The starting design is a nanobody that lays its CDR3 loop along a strand and a neighbouring helix of its target, a signal transducing protein from Spirosomataceae.

Target: MTGWIKIFESENTIKVELAKAYLVDEHQIEVVVLNKQASSYNNLFGLSELYVHVSKAVLAKFLLENEGRISDVLN

Starting nanobody: EVQLLESGGGEVQPGGSLRLSCAASGSTISDYDMSWYRQAPGKQREWVSTILPSGETYYAESVKGRFTISRDNAKNTLYLQMSSLRAEDTAVYYCARNGILSSGSRDGSTYWGQGTLVTVKP

The two are predicted to dock like this:
Amino acid sequence: MTGWIKIFESENTIKVELAKAYLVDEHQIEVVVLNKQASSYNNLFGLSELYVHVSKAVLAKFLLENEGRISDVLN
Amino acid sequence: EVQLLESGGGEVQPGGSLRLSCAASGSTISDYDMSWYRQAPGKQREWVSTILPSGETYYAESVKGRFTISRDNAKNTLYLQMSSLRAEDTAVYYCARNGILSSGSRDGSTYWGQGTLVTVKP
């Protein structure tokens, strides 16, 4: 899908999934997560990447940076 | 310190053209997603266009075919070429630098310029 850009990434896939749930559930922003390495050992050797549509990118980043509960968890 | 300084706004007749500039310092803009936003009186700030480090460009539906985003990496300057301007394009235009948020990095923060006013006369 054109116009989707990466706004957050972490080697800890739990953080990426928490950010996704927050954006989707609380703000109704569509999110796609890509895992660079799908391994049976989990994704600790790869990078989990969070994508949103470019039109929502600045809002989504602001929410992840500045909302106290989620920003504390993602740090 | 990252600073973004917009210029090129002004008054223009419907159907006219303007080129906005955003001179950046403290950050190499070719390494980041760079965007234009606008805010009309009484409305929320809305996304207009983005250029990626790769050079890929994206536009809001309301401006496709009329606006062109570009950058000059040697001058560290972002541009928005606006043509076929309409009354609804009247707004303060802001440039923004976006990065990717990452654990243990502050490089992903969004920086805004102060804005430049574009007025399209009725």

Numbering is sequential along each chain, not by an antibody scheme. CDR3 meets target residues Lys6 to Ser10 on the strand, and Lys61, Leu64 and Glu65 on the helix. CDR2 and the framework cover the target's N-terminal stretch and its Val54, Ser55 and Val58.

All structures and binding effects here are computed predictions, not measurements. Each round makes one replacement in the template, the best nanobody so far.

## Round 1: Leu101

Q: What does asparagine in place of Leu101 do?

A: It ranks far worse. Leucine makes backbone hydrogen bonds with target Ile7 and Glu9 and nestles against Phe8, Lys61, Leu64 and Glu65. The variant cannot be placed reliably, perhaps because a polar amide suits this greasy pocket poorly.

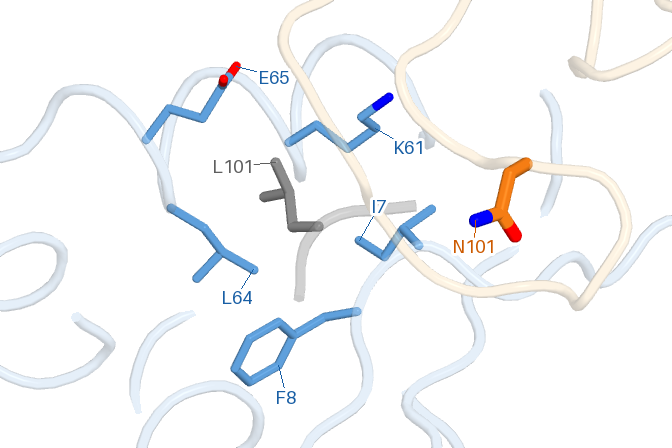
Asparagine (orange) in place of Leu101 (gray), overlaid on the template's pose, with target Ile7, Phe8, Lys61, Leu64 and Glu65 in blue. Dashes in these pictures mark polar contacts in a single prediction; some don't hold up in repeat predictions, and the text doesn't count them.

## Round 2: Ile100

Q: How does aspartate in place of Ile100 fare?

A: It underperforms badly in silico. Isoleucine lies along target Lys6 to Glu9, whereas aspartate yields no dependable binding arrangement. Burying a charge against this strand is probably costly.

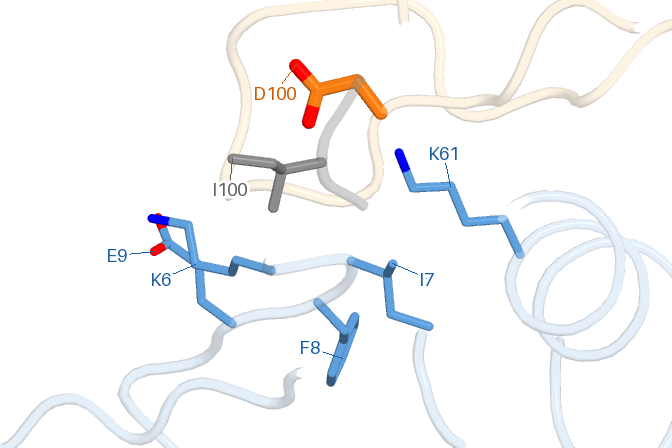
Aspartate in place of Ile100, with target Lys6 to Glu9 and Lys61.

## Round 3: Tyr58

Q: What about asparagine in place of Tyr58?

A: The replacement is predicted to be neutral, and the template stays. Tyrosine covers target Thr2, Gly3 and Val54, while asparagine keeps only Val54. Binder Glu56 gains a hydrogen bond to the target's Gly3 backbone, and binder Ser103 loses one to target Ser10. These changes may roughly cancel.

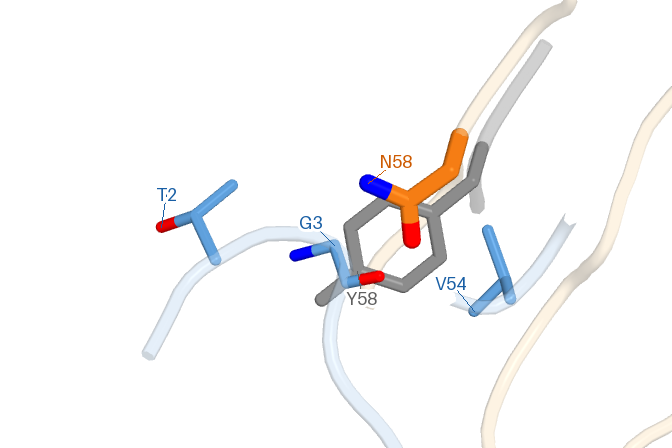
Asparagine in place of Tyr58, with target Thr2, Gly3 and Val54.

## Round 4: Gly108

Q: What happens with arginine in place of Gly108?

A: It is expected to hurt. Glycine's backbone hydrogen-bonds to target Lys61, and the variant's placement is uncertain. Arginine may crowd the loop or repel that lysine.

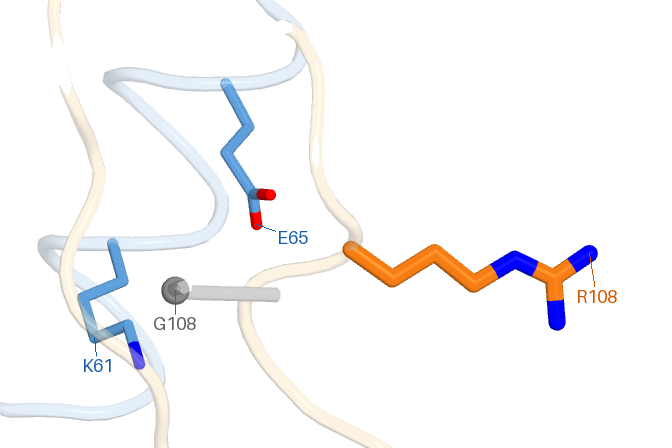
Arginine in place of Gly108, overlaid on the template's pose, with target Lys61 and Glu65.

## Round 5: Asn98

Q: How does tyrosine in place of Asn98 compare?

A: It comes out far behind in the prediction. Asparagine only grazes target Val58 and Lys61. With tyrosine, no convincing complex emerges, which suggests too little room for a ring.

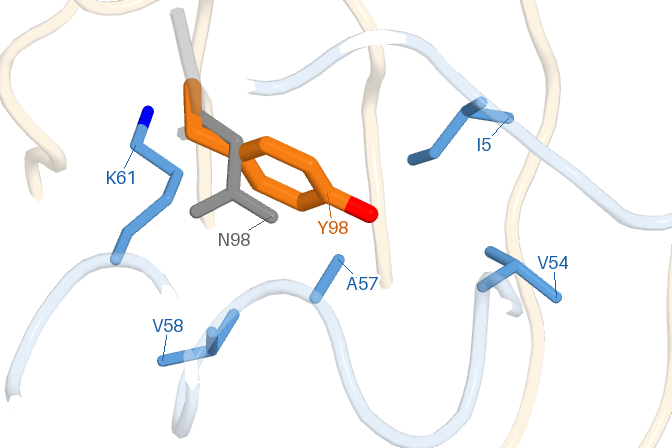
Tyrosine in place of Asn98, with target Ile5, Val54, Ala57, Val58 and Lys61.

## Round 6: Ile100

Q: What does valine in place of Ile100 do?

A: It ranks better and joins the template. Both residues rest on target Lys6 to Glu9, so the contacts do not explain the gain. Valine keeps the strand-friendly branching and, one carbon smaller, may fit more easily.

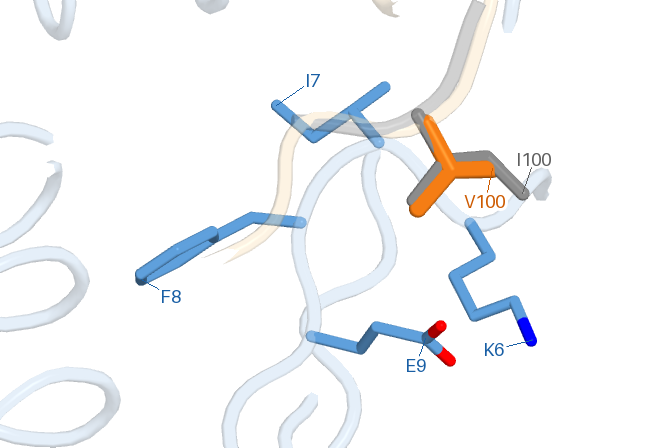
Valine in place of Ile100, with target Lys6 to Glu9.

## Round 7: Tyr58

Q: And aspartate in place of Tyr58?

A: This is predicted to be strongly deleterious. The ring that covers target Thr2, Gly3 and Val54 is gone, and the nanobody has no clear docking position. Since similarly sized asparagine is tolerated, charge is the likelier problem.

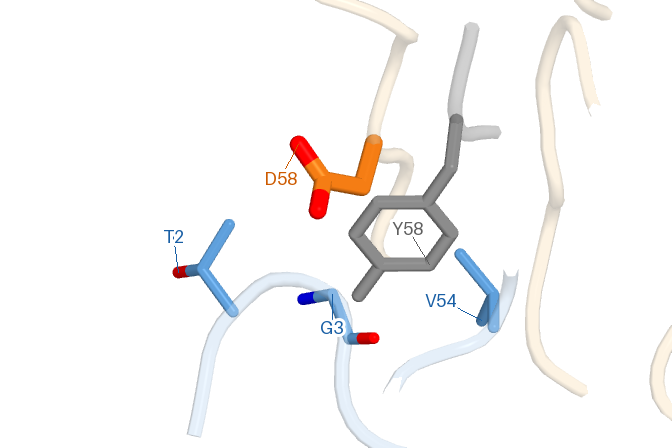
Aspartate in place of Tyr58, with target Thr2, Gly3 and Val54.

## Round 8: Thr110

Q: Where does tryptophan in place of Thr110 rank?

A: It ranks far worse. Threonine leans on target Val58, while the variant gives no trustworthy model of the complex. The indole may be too bulky to lie against the helix.

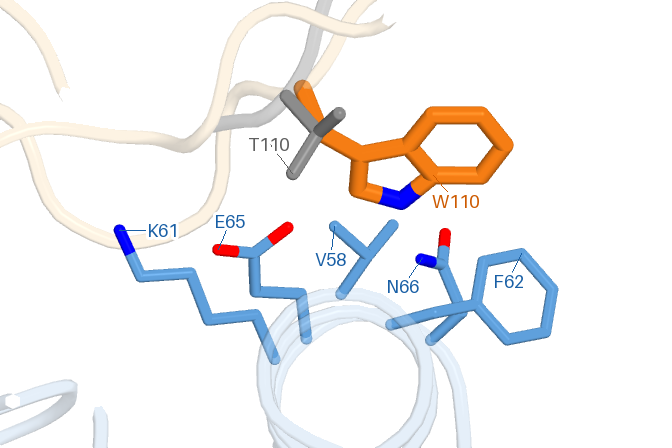
Tryptophan in place of Thr110, with target Val58, Lys61, Phe62, Glu65 and Asn66.

## Round 9: Tyr58

Q: With Val100 in the template, what does asparagine in place of Tyr58 do?

A: It again ranks about level and is not kept. Of tyrosine's target contacts, only Val54 remains. Neighbours may compensate: binder Asp33 meets target Ile5, and binder Glu56 touches target Thr2 and hydrogen-bonds to the Gly3 backbone.

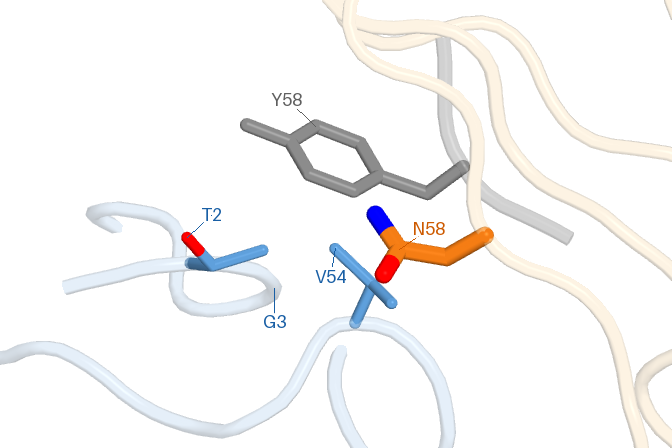
Asparagine in place of Tyr58, with target Thr2, Gly3 and Val54.

## Round 10: Ser103

Q: What comes of glutamate in place of Ser103?

A: It outperforms the template in silico and is carried forward. Serine by now only brushes target Glu9, Lys15 and Leu74. Glutamate rests against target Ser10, hydrogen-bonds to it and forms a salt bridge with Lys15. Its reach and negative charge probably both contribute.

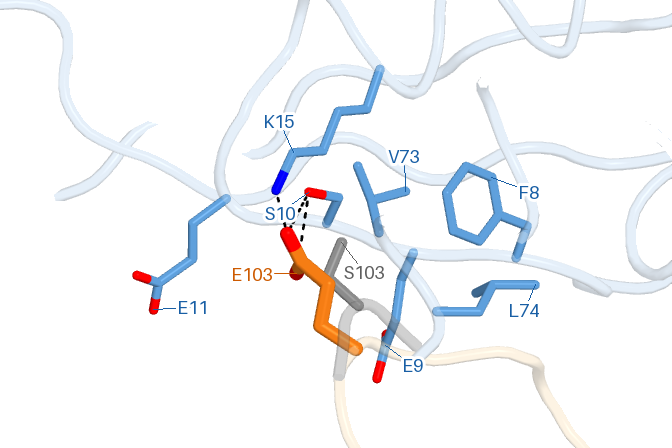
Glutamate in place of Ser103, with target residues including Glu9, Ser10, Lys15 and Leu74.

## Round 11: Thr110

Q: How does valine in place of Thr110 fare?

A: It comes out behind in the prediction. Valine keeps the contact with target Val58 and adds Lys61, so packing alone does not account for this. The two side chains are nearly the same shape, which hints that threonine's hydroxyl matters.

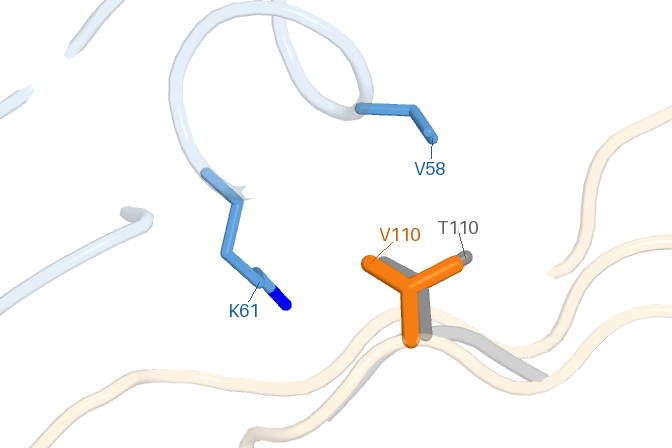
Valine in place of Thr110, with target Val58 and Lys61.

## Round 12: Glu103

Q: What about phenylalanine in place of Glu103?

A: It is expected to hurt a great deal. The hydrogen bond to target Ser10 and the salt bridge to Lys15 vanish, and the ring touches Asn75 instead. This patch seems to favor a polar partner over bulk.

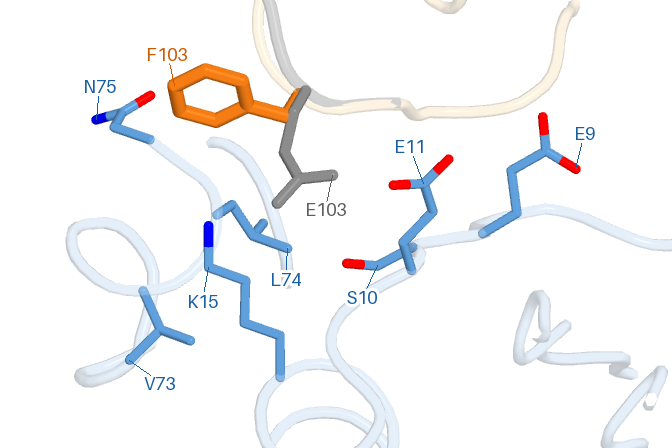
Phenylalanine in place of Glu103, with target residues including Ser10, Lys15 and Asn75.

## Round 13: Val100

Q: What happens with methionine in place of Val100?

A: The variant ranks far worse. Methionine still meets target Lys6, Ile7 and Glu9 but loses Phe8, and binder Gly108 loses its backbone hydrogen bond to target Lys61. A long, unbranched side chain may shift the loop.

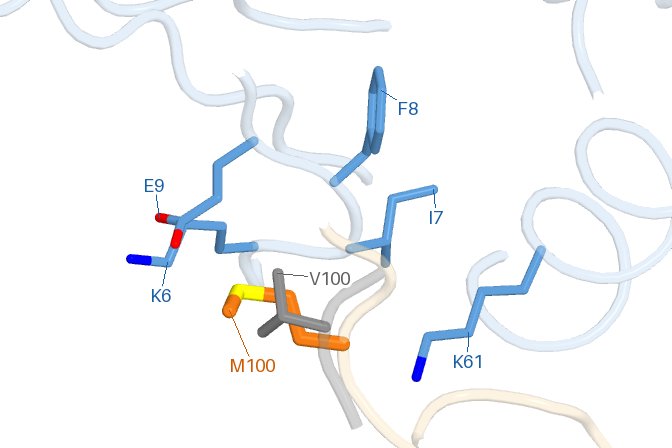
Methionine in place of Val100, with target Lys6 to Glu9 and Lys61.

## Round 14: Leu101

Q: How does valine in place of Leu101 compare?

A: In silico, it underperforms by a wide margin. Backbone pairing with target Ile7 and Glu9 survives, as do contacts with Phe8, Lys61 and Glu65. But valine misses target Leu64 and Leu74, both of which leucine reaches in this template. It appears too short to fill the pocket.

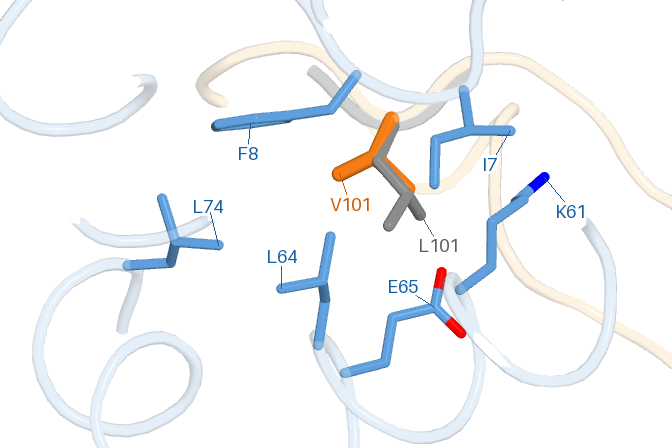
Valine in place of Leu101, with target residues including Phe8, Leu64 and Leu74.

## Round 15: Asn98

Q: What does leucine in place of Asn98 do?

A: It is predicted to be beneficial and enters the template. Asparagine at this stage hydrogen-bonds to target Lys61, and leucine trades that for contact with Val58. A medium-sized hydrophobic group plausibly suits that valine without a ring's bulk.

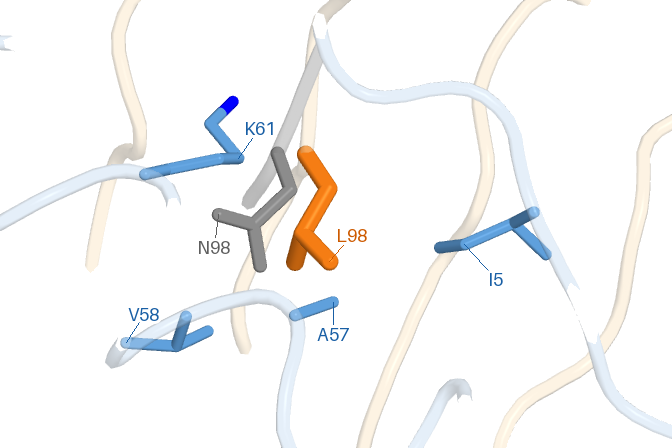
Leucine in place of Asn98, with target Ile5, Ala57, Val58 and Lys61.

## Round 16: Tyr58

Q: And tryptophan in place of Tyr58?

A: It ranks worse. Both rings cover target Thr2, Gly3 and Val54, so the larger one finds no new partner. The contacts leave the drop unexplained.

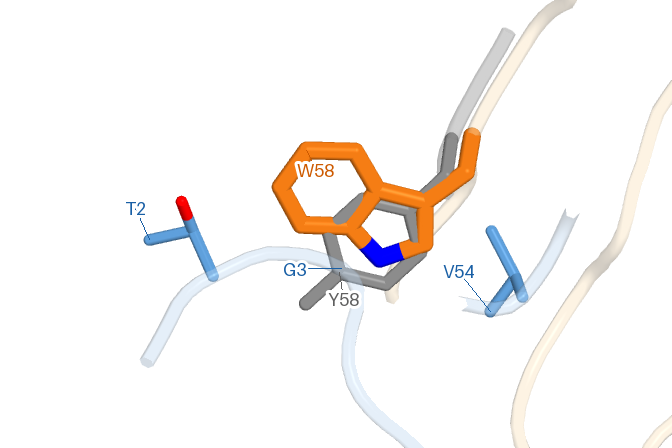
Tryptophan in place of Tyr58, with target Thr2, Gly3 and Val54.

## Round 17: Leu52

Q: What comes of isoleucine in place of Leu52?

A: The prediction is about even, so leucine stays. Leucine sits against target Ile5, while isoleucine only skims it. Close packing here seems to matter little.

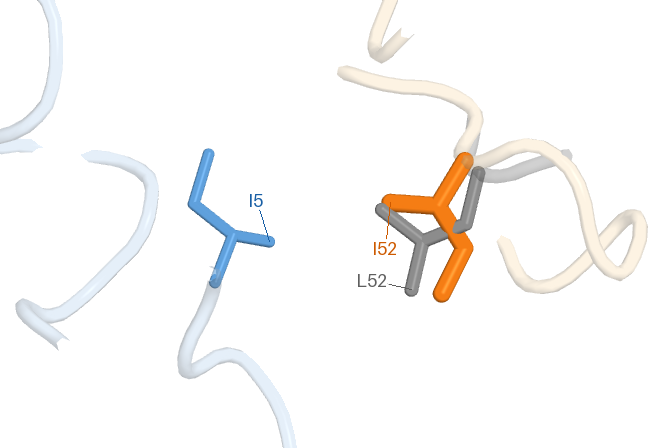
Isoleucine in place of Leu52, with target Ile5.

## What the target wants

The best design carries valine in place of Ile100, glutamate in place of Ser103 and leucine in place of Asn98. It ranks far better than the start, and its interface is predicted with confidence.

Final nanobody: EVQLLESGGGEVQPGGSLRLSCAASGSTISDYDMSWYRQAPGKQREWVSTILPSGETYYAESVKGRFTISRDNAKNTLYLQMSSLRAEDTAVYYCARLGVLSEGSRDGSTYWGQGTLVTVKP

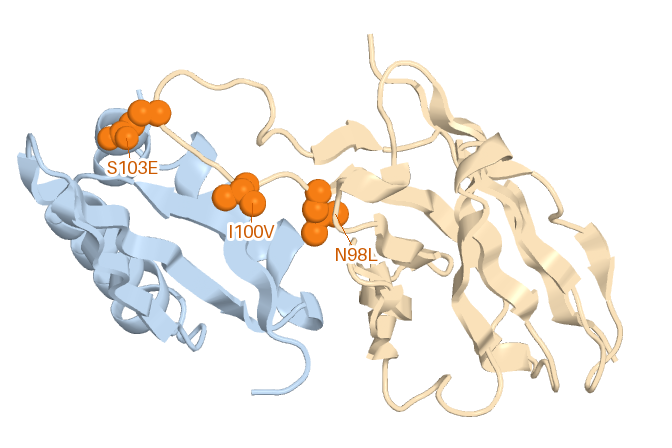
The final complex, with the target pale blue, the binder pale orange and the changed side chains Leu98, Val100 and Glu103 as orange spheres.

The predictions favor an interface carried by CDR3. Binder position 101 pairs with the target strand and does best as leucine, which reaches target Leu64 and Leu74. Position 100 prefers compact, branched valine, and position 98 prefers leucine against target Val58. At position 103, glutamate supplies a partner for target Ser10 and Lys15. Binder Gly108 and Thr110 are worth keeping: in the final model they join binder Gly99 in hydrogen-bonding to target Lys61.

Outside that loop, binder Tyr37, Trp47, Thr50 and Trp112 cover target Val54, Ser55 and Val58, though none is tested by replacement. CDR2 offers some latitude, accepting isoleucine at 52 and asparagine at 58.

In the binder, the predictions argue against aspartate at 58 or 100, large rings at 98, 103 or 110, and tryptophan at 58. They also disfavor methionine at 100, shorter side chains at 101, arginine at 108 and removal of the hydroxyl at 110.